A surface crowded with charges poses an awkward chemical problem. Its side chains are comfortable in water, and a binder must repay the cost of taking that water away while also fitting the nonpolar atoms between them. The site considered here, on a bacterial DUF1653 domain-containing protein, mixed acidic, basic and aliphatic residues across helices, strands and loops.

Target sequence: MDELEKRKIELRNHKGKIVRHFKGKDYLILDFAIYTETEEELVIYKALYSNCGVFARPIDMFVSEVDHRKYPQINQKLRFELVESIS

Starting antibody Fv: VH: EVQLVQSGAEVKKPGSSVKVSCKASGGYLFYYATSWVRQAPGQGLEWMGGIILYLGTTNYAQKFQGRVTITADESTSTAYMELSSLRSEDTAVYYCARRRIFSSPRSTRDTSWGQGTLVTVSS VL: NFMLTQPHSVSESPGKTVTISCTRSSGSIGSGYIYWYQQRPGSAPTTVIYRNDKRSSGVPDRFSGSIDSSSNSASLTISGLKTEDEADYYCQSSGLLSPYMVFGGGTKLTVL

Predicted structure:
């Protein structure tokens, strides 16, 4: 089973949920789209800080691992991880 | 590389139905377009229909509309094609074919073919 | 909807070059991706060219695909023709995010 495909399937189940970028910022997953020029799947997400901008990123990049050679002090494995709600 | 394994050959009577399966080894059907293509003896390749789970769509060739049903079961990575009201001219080899629907740095959008399933319709 | 037209048969001698055409009846050839399949008797088709001009894994570089917008056609070219290339060849067009496969009628290649 392709690990990247598994991550993409799981991410699609998180539409409307909050994820944390490994640099500490939080984002809301809005939707998924096709970029017709490159034929890639994109994640559409919104910053929950500052001006709350809306961003798009290829899903393969979105679900990728942190480059721990560049960021050796970061323990988070994936570039974005689900923020669990605390009740 | 994905391997597609189809169910075995079948002999059917006119008026009955046949259901052919196509199981993929690896990958999620969600990210693939899966098509069914048949080939009557001595004839060319004929598209029957296809399914894309990502879009929630199933499309059929007009010739088969009303007689063909294409479904998929993600939990078993298996697509199905059912053809009803069989006639002798439905005698053919039935193929599944699939390819990824998105471009990705790690994958091609090449076509993978199943081995084929012979369906013989005779009285 | 549109059709893809291929010659019914082509023949050529070993070592020579053959080109099989695939002409689209309406709309631009470039509005879909072209695939080429090889099929030997009694066997499933196998892909030789995908997405217009890319060779499938294991396909020799003497096989090439091309698109010509001026003639609204695609071509499969086989150079250094070998007797094992004798087969039926089908072109097929698909659009982005479409399950449709529009097939050409097929071309029987004979290597004399």
């Amino acid at each position: 089973m392709d690990e990247l495909e598994k991550r993409k399937i799981e991410l699609r189940n998180h539409k409307g949920k909050i994820v944390r970028h490994f640099k500490g910022k939080d984002y809301l997953i809005l939707d998924f789209a096709i970029y017709t020029e490159t034929e890639e799947e994109l994640v559409i997400y919104k910053a929950l800080y500052s001006n709350c901008g809306v961003f798009a990123r290829p899903i393969d990049m979105f679900v990728s691992e942190v480059d721990h050679r560049k960021y050796p002090q970061i323990n988070q494995k994936l570039r974005f991880e689900l923020v669990e709600s605390i009740s | 590389e994905v391997q597609l394994v189809q169910s075995g050959a079948e002999v059917k009577k006119p008026g009955s139905s046949v259901k052919v399966s196509c199981k993929a080894s690896g990958g999620y059907l969600f990210y693939y377009a899966t098509s069914w293509v048949r080939q009557a003896p001595g004839q060319g390749l004929e598209w029957m229909g296809g399914i894309i789970l990502y879009l929630g769509t199933t499309n059929y060739a007009q010739k088969f509309q009303g007689r063909v049903t294409i479904t998929a079961d993600e939990s078993t990575s298996t697509a199905y094609m059912e053809l009803s009201s069989l006639r002798s001219e439905d005698t053919a080899v039935y193929y599944c074919a699939r390819r990824r629907i998105f471009s990705s740095p790690r994958s091609t959008r090449d076509t993978s073919w199943g081995q084929g399933t012979l369906v013989t319709v005779s009285s | 909807n549109f059709m893809l037209t291929q010659p019914h048969s082509v023949s050529e001698s070993p070592g020579k070059t053959v080109t099989i055409s695939c002409t689209r009846s309406s709309g631009s050839i470039g509005s879909g991706y072209i695939y080429w399949y090889q099929q030997r008797p009694g066997s499933a088709p196998t892909t030789v060219i995908y997405r217009n001009d890319k060779r499938s894994s294991g396909v020799p570089d003497r096989f090439s695909g091309s698109i010509d917008s001026s003639s609204n056609s695609a071509s499969l070219t086989i150079s250094g023709l070998k007797t094992e290339d004798e087969a039926d060849y089908y072109c097929q067009s698909s659009g982005l995010l479409s399950p449709y496969m529009v097939f050409g009628g097929g071309t029987k290649l004979t290597v004399l």

All structures and binding outcomes below were predicted from modelled complexes, and none was measured. Binder residues carry H: or L: for the heavy or light chain, target residues have no prefix, and numbering is sequential along each chain. Each mutant was made from, and compared with, the best design so far, called the incumbent.

## Mutant 1: H:Y54Q

With H:Y54Q, the binder was predicted to hold the target far less avidly. In CDR-H2, the tyrosine had hydrogen-bonded to R12 and E41 and packed against both. The mutant gave no reliable pose. Glutamine can also form hydrogen bonds, so the ring's reach and broad face were probably what it lacked. The starting design remained the incumbent.

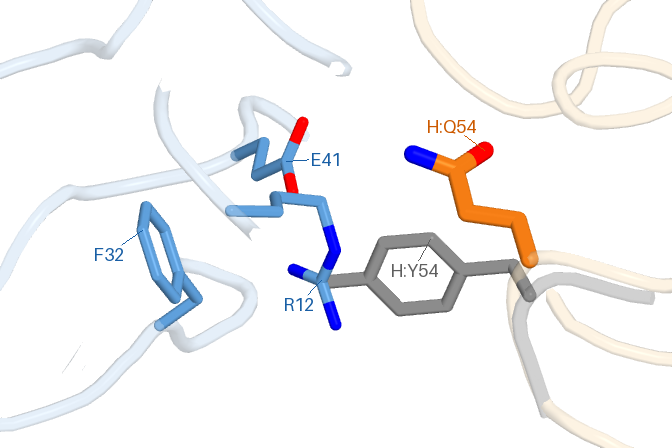
H:Y54Q is laid onto the earlier pose, with the old side chain gray, the new one orange, and target R12, F32 and E41 blue. Throughout, dashed lines are the polar contacts of just the one model drawn; the text counts only contacts that most of the models share.

## Mutant 2: H:R109S and L:I34L

Following H:R109S and L:I34L, the target was expected to be bound worse than by the incumbent. H:R109 had formed a salt bridge with E39, whereas L:I34 had no lasting target contact. Serine cannot supply that charge, but with two mutations and no dependable pose, the cause stayed open.

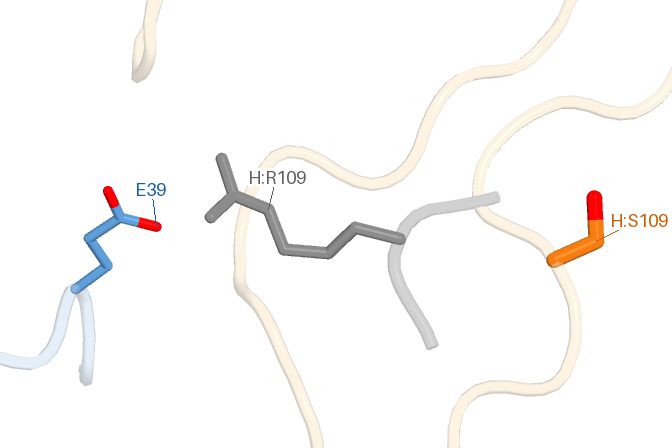
H:R109S is laid onto the earlier pose beside target E39.

## Mutant 3: H:R106I

Checked in silico, H:R106I looked like a wash. Arginine had rested against target L4, and isoleucine did the same. This suggested that the contact used arginine's hydrocarbon stem and had little need of its charge. The mutation was not carried forward.

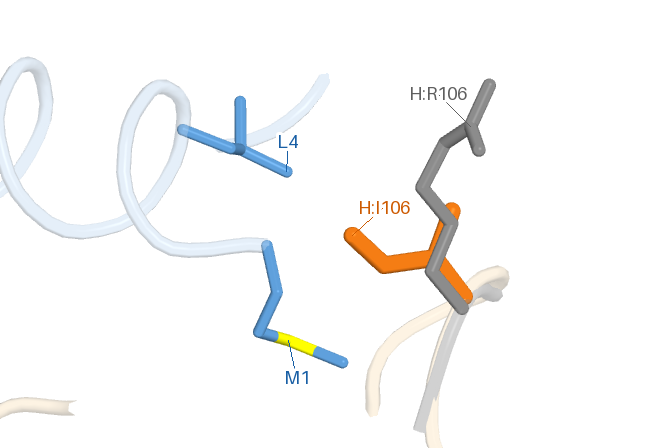
H:R106I is shown with target M1 and L4.

## Mutant 4: H:R100Y and L:L96I

For the H:R100Y and L:L96I mutant, predicted binding deteriorated sharply. H:R100 had made a salt bridge to E5, and L:L96 had lain against target I34 and E39. No trustworthy pose emerged. Losing the ion pair, moving the leucine's branch point, or both could have been responsible.

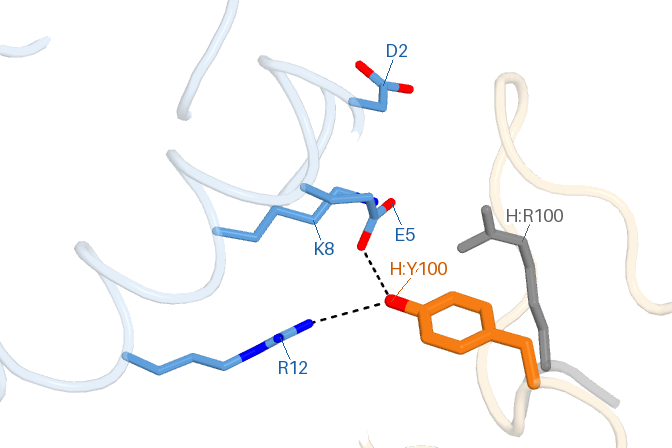
H:R100Y is shown with target D2, E5, K8 and R12.

## Mutant 5: H:F102V and H:R109L

Given H:F102V and H:R109L, the binder was predicted to bind better. Valine kept phenylalanine's contacts with target I34 and E41, while leucine gave up the E39 salt bridge and found no steady partner. Elsewhere, H:Y31 gained packing against E5, H:Y54 against I34 and H:S103 against E40. The hydrogen bond from H:Y54 to R12 and the contact of L:L97 with I34 were lost.

A smaller residue at H:102 may have let its neighbours settle closer, although neither mutation was tested alone. The double mutant became the incumbent.

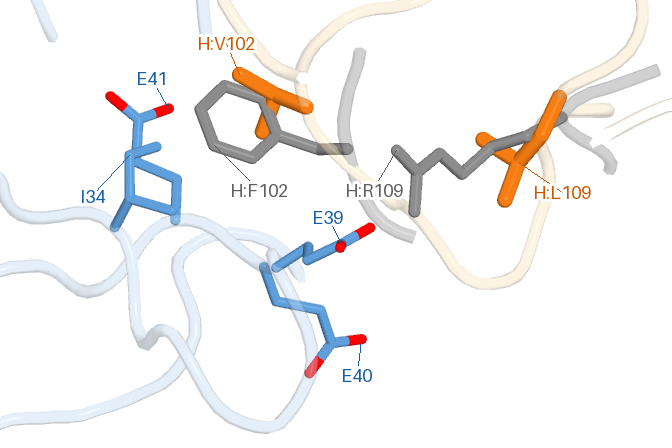
H:F102V and H:R109L are shown with target I34, E39, E40 and E41.

## Mutant 6: H:S103H and H:L109R

With H:S103H and H:L109R, the modelled binder held the target more avidly. Histidine preserved serine's backbone-to-backbone hydrogen bond with E39 and its packing against E39 and E40. The restored arginine lay against E39 and rebuilt the salt bridge, while L:Y33 stopped packing there.

Renewed charge pairing and histidine's larger surface were both plausible contributors, and their shares could not be separated. Both mutations were carried forward.

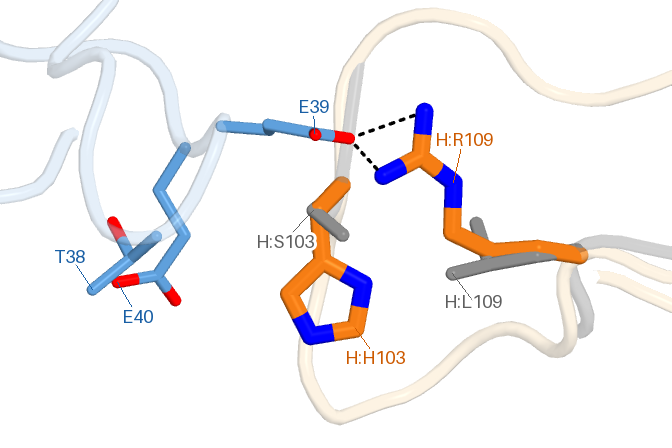
H:S103H and H:L109R appear with target T38, E39 and E40.

## Mutant 7: H:Y28F and H:R100K

After H:Y28F and H:R100K, computed binding was worse than the incumbent's. Phenylalanine still covered E5, K6 and I9. Lysine, like arginine, bridged to E5 while sitting near the positive charge of K8. However, H:V102 lost its contact with E41 and H:S104 a hydrogen bond to K8, although L:L97 regained target I34. These conservative mutations thus kept their own partners, and the cost may have arisen from small shifts around them.

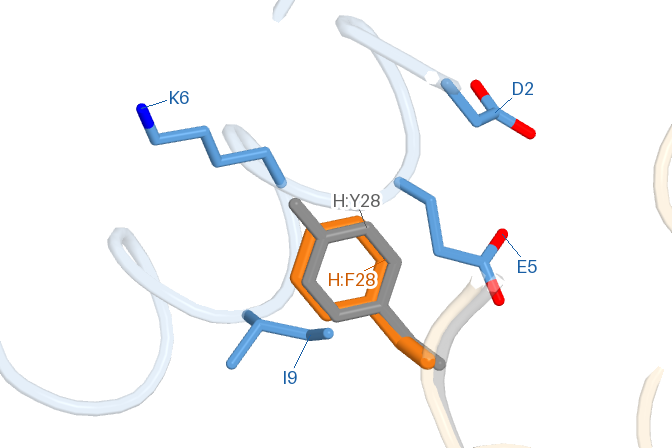
H:Y28F appears with target D2, E5, K6 and I9.

## Mutant 8: H:R109Y and L:R51D

In silico, H:R109Y with L:R51D looked like a severe downgrade. In the incumbent, both arginines had formed salt bridges with E39. The mutant removed both positive charges, introduced a negative one, and could not be placed with confidence. Leaving E39 without cationic partners, and perhaps facing another carboxylate, was a likely explanation.

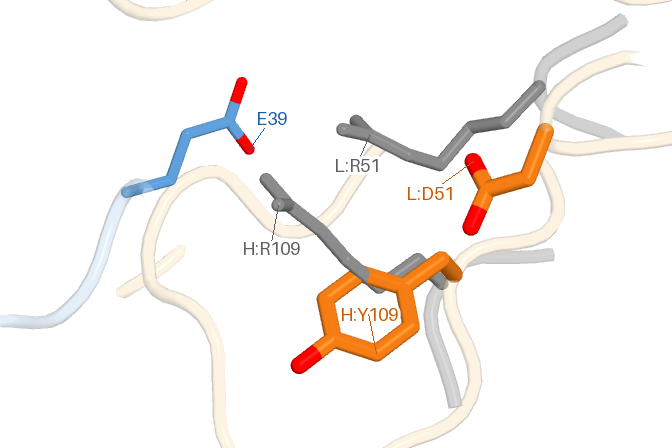
H:R109Y and L:R51D appear with target E39.

## Mutant 9: H:Y32F

For the H:Y32F mutant, predicted binding fell steeply. The tyrosine had only grazed E5, and phenylalanine made no persistent contact. H:Y28 gained a hydrogen bond to E5 but lost K6, H:Y31 stopped packing against E5, and H:S104 lost its bond to K8.

So faint a direct contact did not explain so large a penalty. The hydroxyl may have helped to organize CDR-H1 and its surroundings.

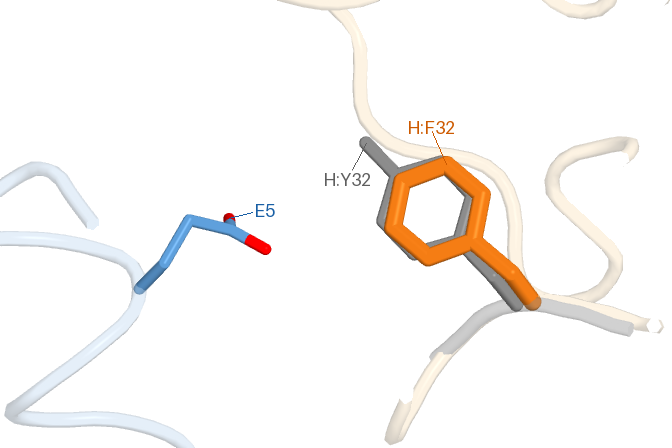
H:Y32F is shown with target E5.

## Mutant 10: H:R100N

Given H:R100N, the binder was expected to bind far worse. Arginine had reached E5 on a target helix, and the shorter, neutral asparagine yielded no credible pose. This single mutation isolated the position, and suggested that arginine's reach and salt bridge were worth more than any relief from repulsion by nearby K8.

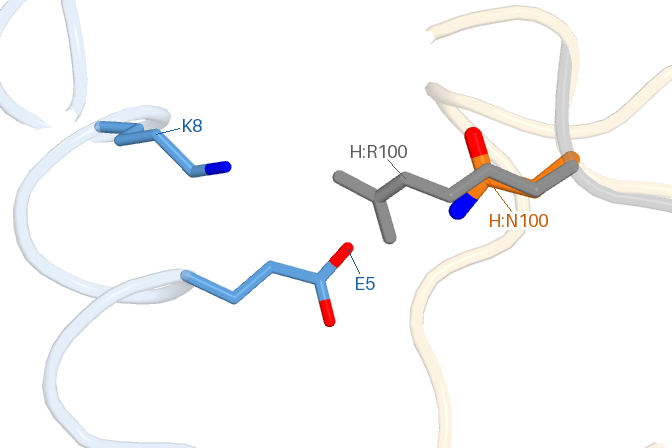
H:R100N is shown with target E5 and K8.

## Mutant 11: H:V102W and L:R51H

With H:V102W and L:R51H, the binder was predicted to grip the target much less avidly. Valine had fitted against target I34 and E41, and L:R51 had paired with E39. Tryptophan may have crowded the first site, while histidine, shorter and mostly neutral, would be a poor substitute at the second. Without a settled pose, both remained inferences.

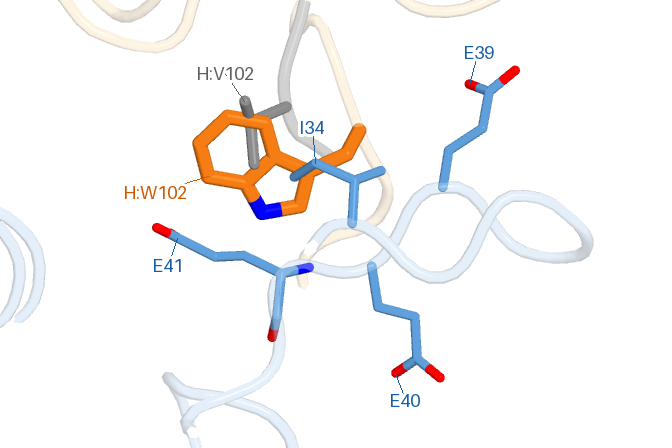
H:V102W is drawn with target I34, E39, E40 and E41.

## Mutant 12: H:R100K and H:V102R

Following H:R100K and H:V102R, the target was expected to be bound far worse than by the incumbent. The old residues had bridged to E5 and packed against I34 and E41, respectively, and the new ones could not be located reliably. Arginine might seem a good partner for E41, but it put a long, charged chain where a compact nonpolar one had served. The lysine, also present in mutant 7, may have shared the blame.

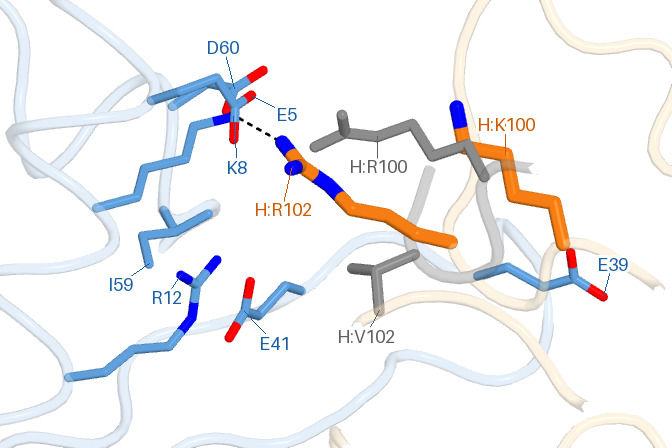
H:V102R and H:R100K are drawn with target residues including E5, K8, R12, E39 and E41.

## Mutant 13: H:S107Y

Checked computationally, H:S107Y looked like an upgrade. Serine had made no steady contact, whereas tyrosine hydrogen-bonded to D2 and packed against D2 and E5. H:Y28 also gained contact with D2, although H:S104 lost its bond to K8.

Tyrosine apparently spanned a gap that serine could not, offering a ring for packing and a hydroxyl suited to the acidic stretch near the target's N-terminus. This mutant became the incumbent.

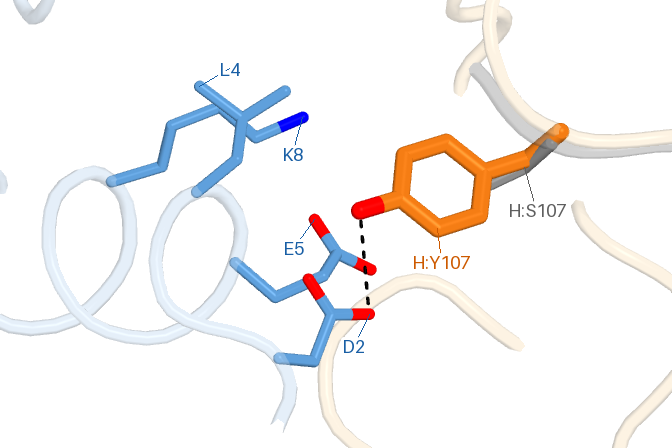
H:S107Y is drawn with target D2, L4, E5 and K8.

## Mutant 14: H:F30E and H:R106V

For the H:F30E and H:R106V mutant, modelled binding deteriorated greatly. Phenylalanine had lain across I9 and R12, and glutamate kept the I9 contact while forming a salt bridge with R12. Valine still touched target L4, and H:P105 gained contact with D60.

The earlier tolerance of isoleucine at H:106 cast suspicion on H:F30E without proving the case. A new salt bridge may not have repaid the loss of an aromatic face and the cost of desolvating a carboxylate beside I9.

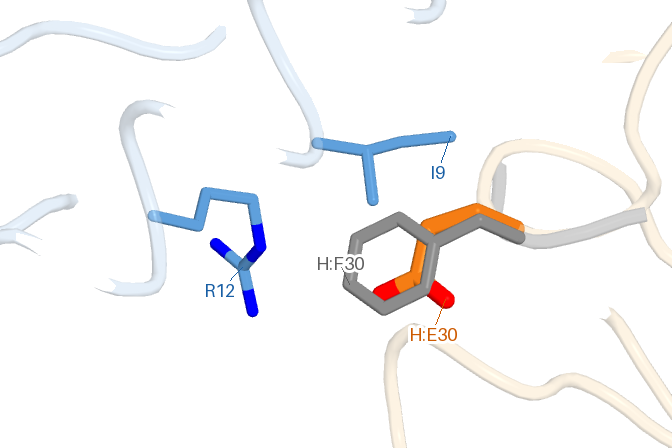
H:F30E appears with target I9 and R12.

## Mutant 15: H:R100H and H:S104W

Given H:R100H and H:S104W, the binder was predicted to bind much worse. Histidine lost the E5 salt bridge, and tryptophan exchanged serine's hydrogen bond to D60 for packing against E5 and K8. The pose shifted: H:R106 packed and paired with D2 and H:Y107 hydrogen-bonded to E5, but H:Y28 came away from D2, E5 and K6. The new contacts apparently could not compensate for the arrangement they replaced.

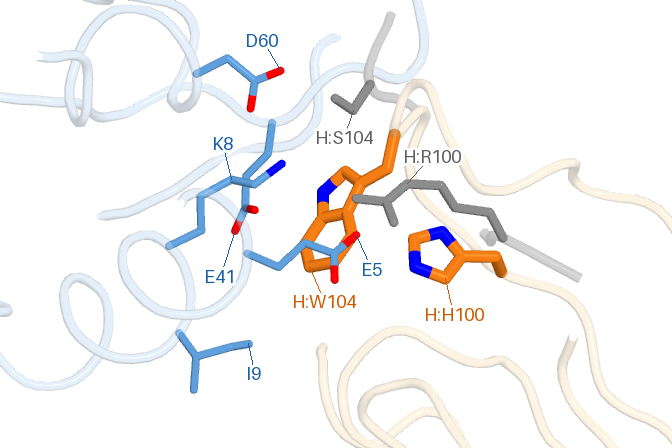
H:S104W and H:R100H appear with target E5, K8, I9, E41 and D60.

## Mutant 16: H:F30E and L:L96N

With H:F30E and L:L96N, the binder was expected to hold the target far less avidly. H:F30 had packed against I9 and R12, and L:L96 against E39. Both nonpolar side chains became polar, and no convincing pose was found. A second poor result with H:F30E strengthened the suspicion against it, though again it had not been tested alone.

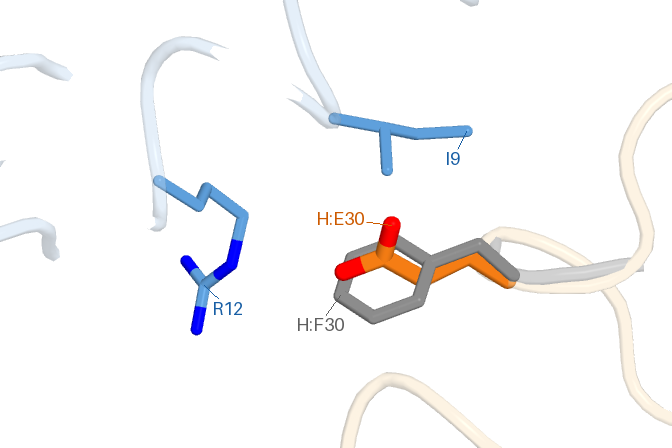
H:F30E is laid onto the earlier pose beside target I9 and R12.

## Mutant 17: H:Y28D and H:R109T

After H:Y28D and H:R109T, computed binding was far worse than the incumbent's. Tyrosine had spread over D2, E5, K6 and I9, whereas aspartate packed only against M1 and brought its negative charge near E5. Threonine lost the E39 salt bridge, although L:Y33 regained packing there. Reduced coverage, repulsion and the missing ion pair could all have contributed.

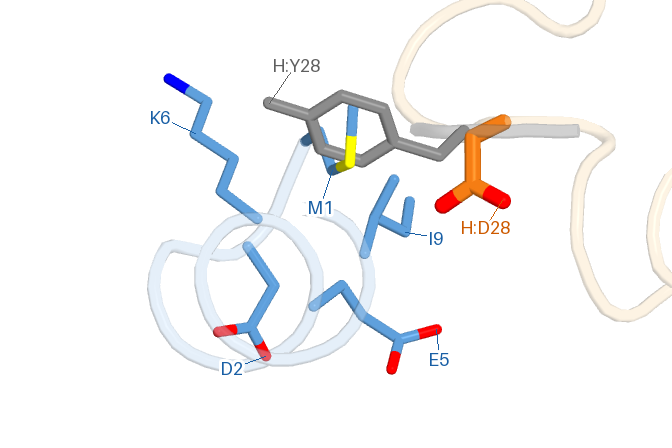
H:Y28D is shown with target M1, D2, E5, K6 and I9.

## What the target favored

The best design overall was mutant 13, which carried H:F102V, H:S103H and H:S107Y, with H:R109 replaced and then restored. It was predicted to bind far better than the start, with moderate confidence in the modelled interface.

Final design: VH: EVQLVQSGAEVKKPGSSVKVSCKASGGYLFYYATSWVRQAPGQGLEWMGGIILYLGTTNYAQKFQGRVTITADESTSTAYMELSSLRSEDTAVYYCARRRIVHSPRYTRDTSWGQGTLVTVSS VL: NFMLTQPHSVSESPGKTVTISCTRSSGSIGSGYIYWYQQRPGSAPTTVIYRNDKRSSGVPDRFSGSIDSSSNSASLTISGLKTEDEADYYCQSSGLLSPYMVFGGGTKLTVL

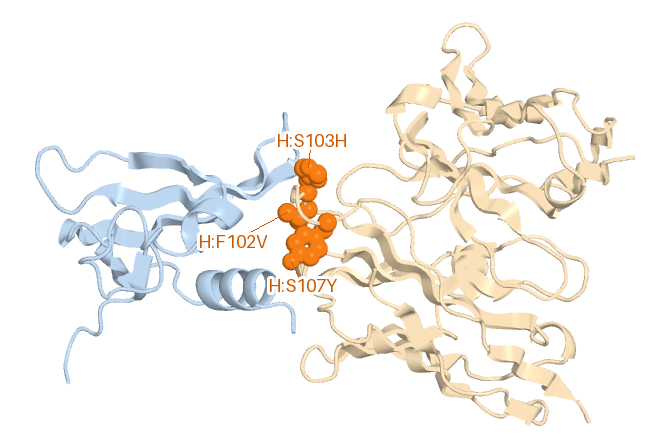
The whole final complex is shown with the target pale blue, the binder pale orange, and side chains that differ from the start as orange spheres.

The predictions favored aromatic side chains along the target's N-terminal region: H:Y28 over D2, E5, K6 and I9, H:F30 against I9 and R12, and H:Y107 reaching D2. H:Y31 and H:Y54 combined packing with hydrogen bonds to E41, and tyrosine was preferred at H:32 despite its slight contact.

They also favored arginines facing glutamates, with H:R100 at E5 and both H:R109 and L:R51 at E39. The evidence was firmest for H:R100, since every mutant that replaced it fared worse, whereas one improved design lacked H:R109. E39 was further held by the backbone of H:H103, a hydrogen bond from L:Y33 and packing from L:L96. The best models had compact, nonpolar valine at H:102 and a small hydrogen-bonding residue at H:104 facing D60, while H:106 accepted either arginine or isoleucine against target L4.

The predictions argued against acidic replacements at H:28, H:30 and L:51, and against bulky residues at H:102 and H:104, although these lessons came from paired mutations. Overall, they favored reaching additional target surface while preserving the aromatic packing and charge pairs already in place.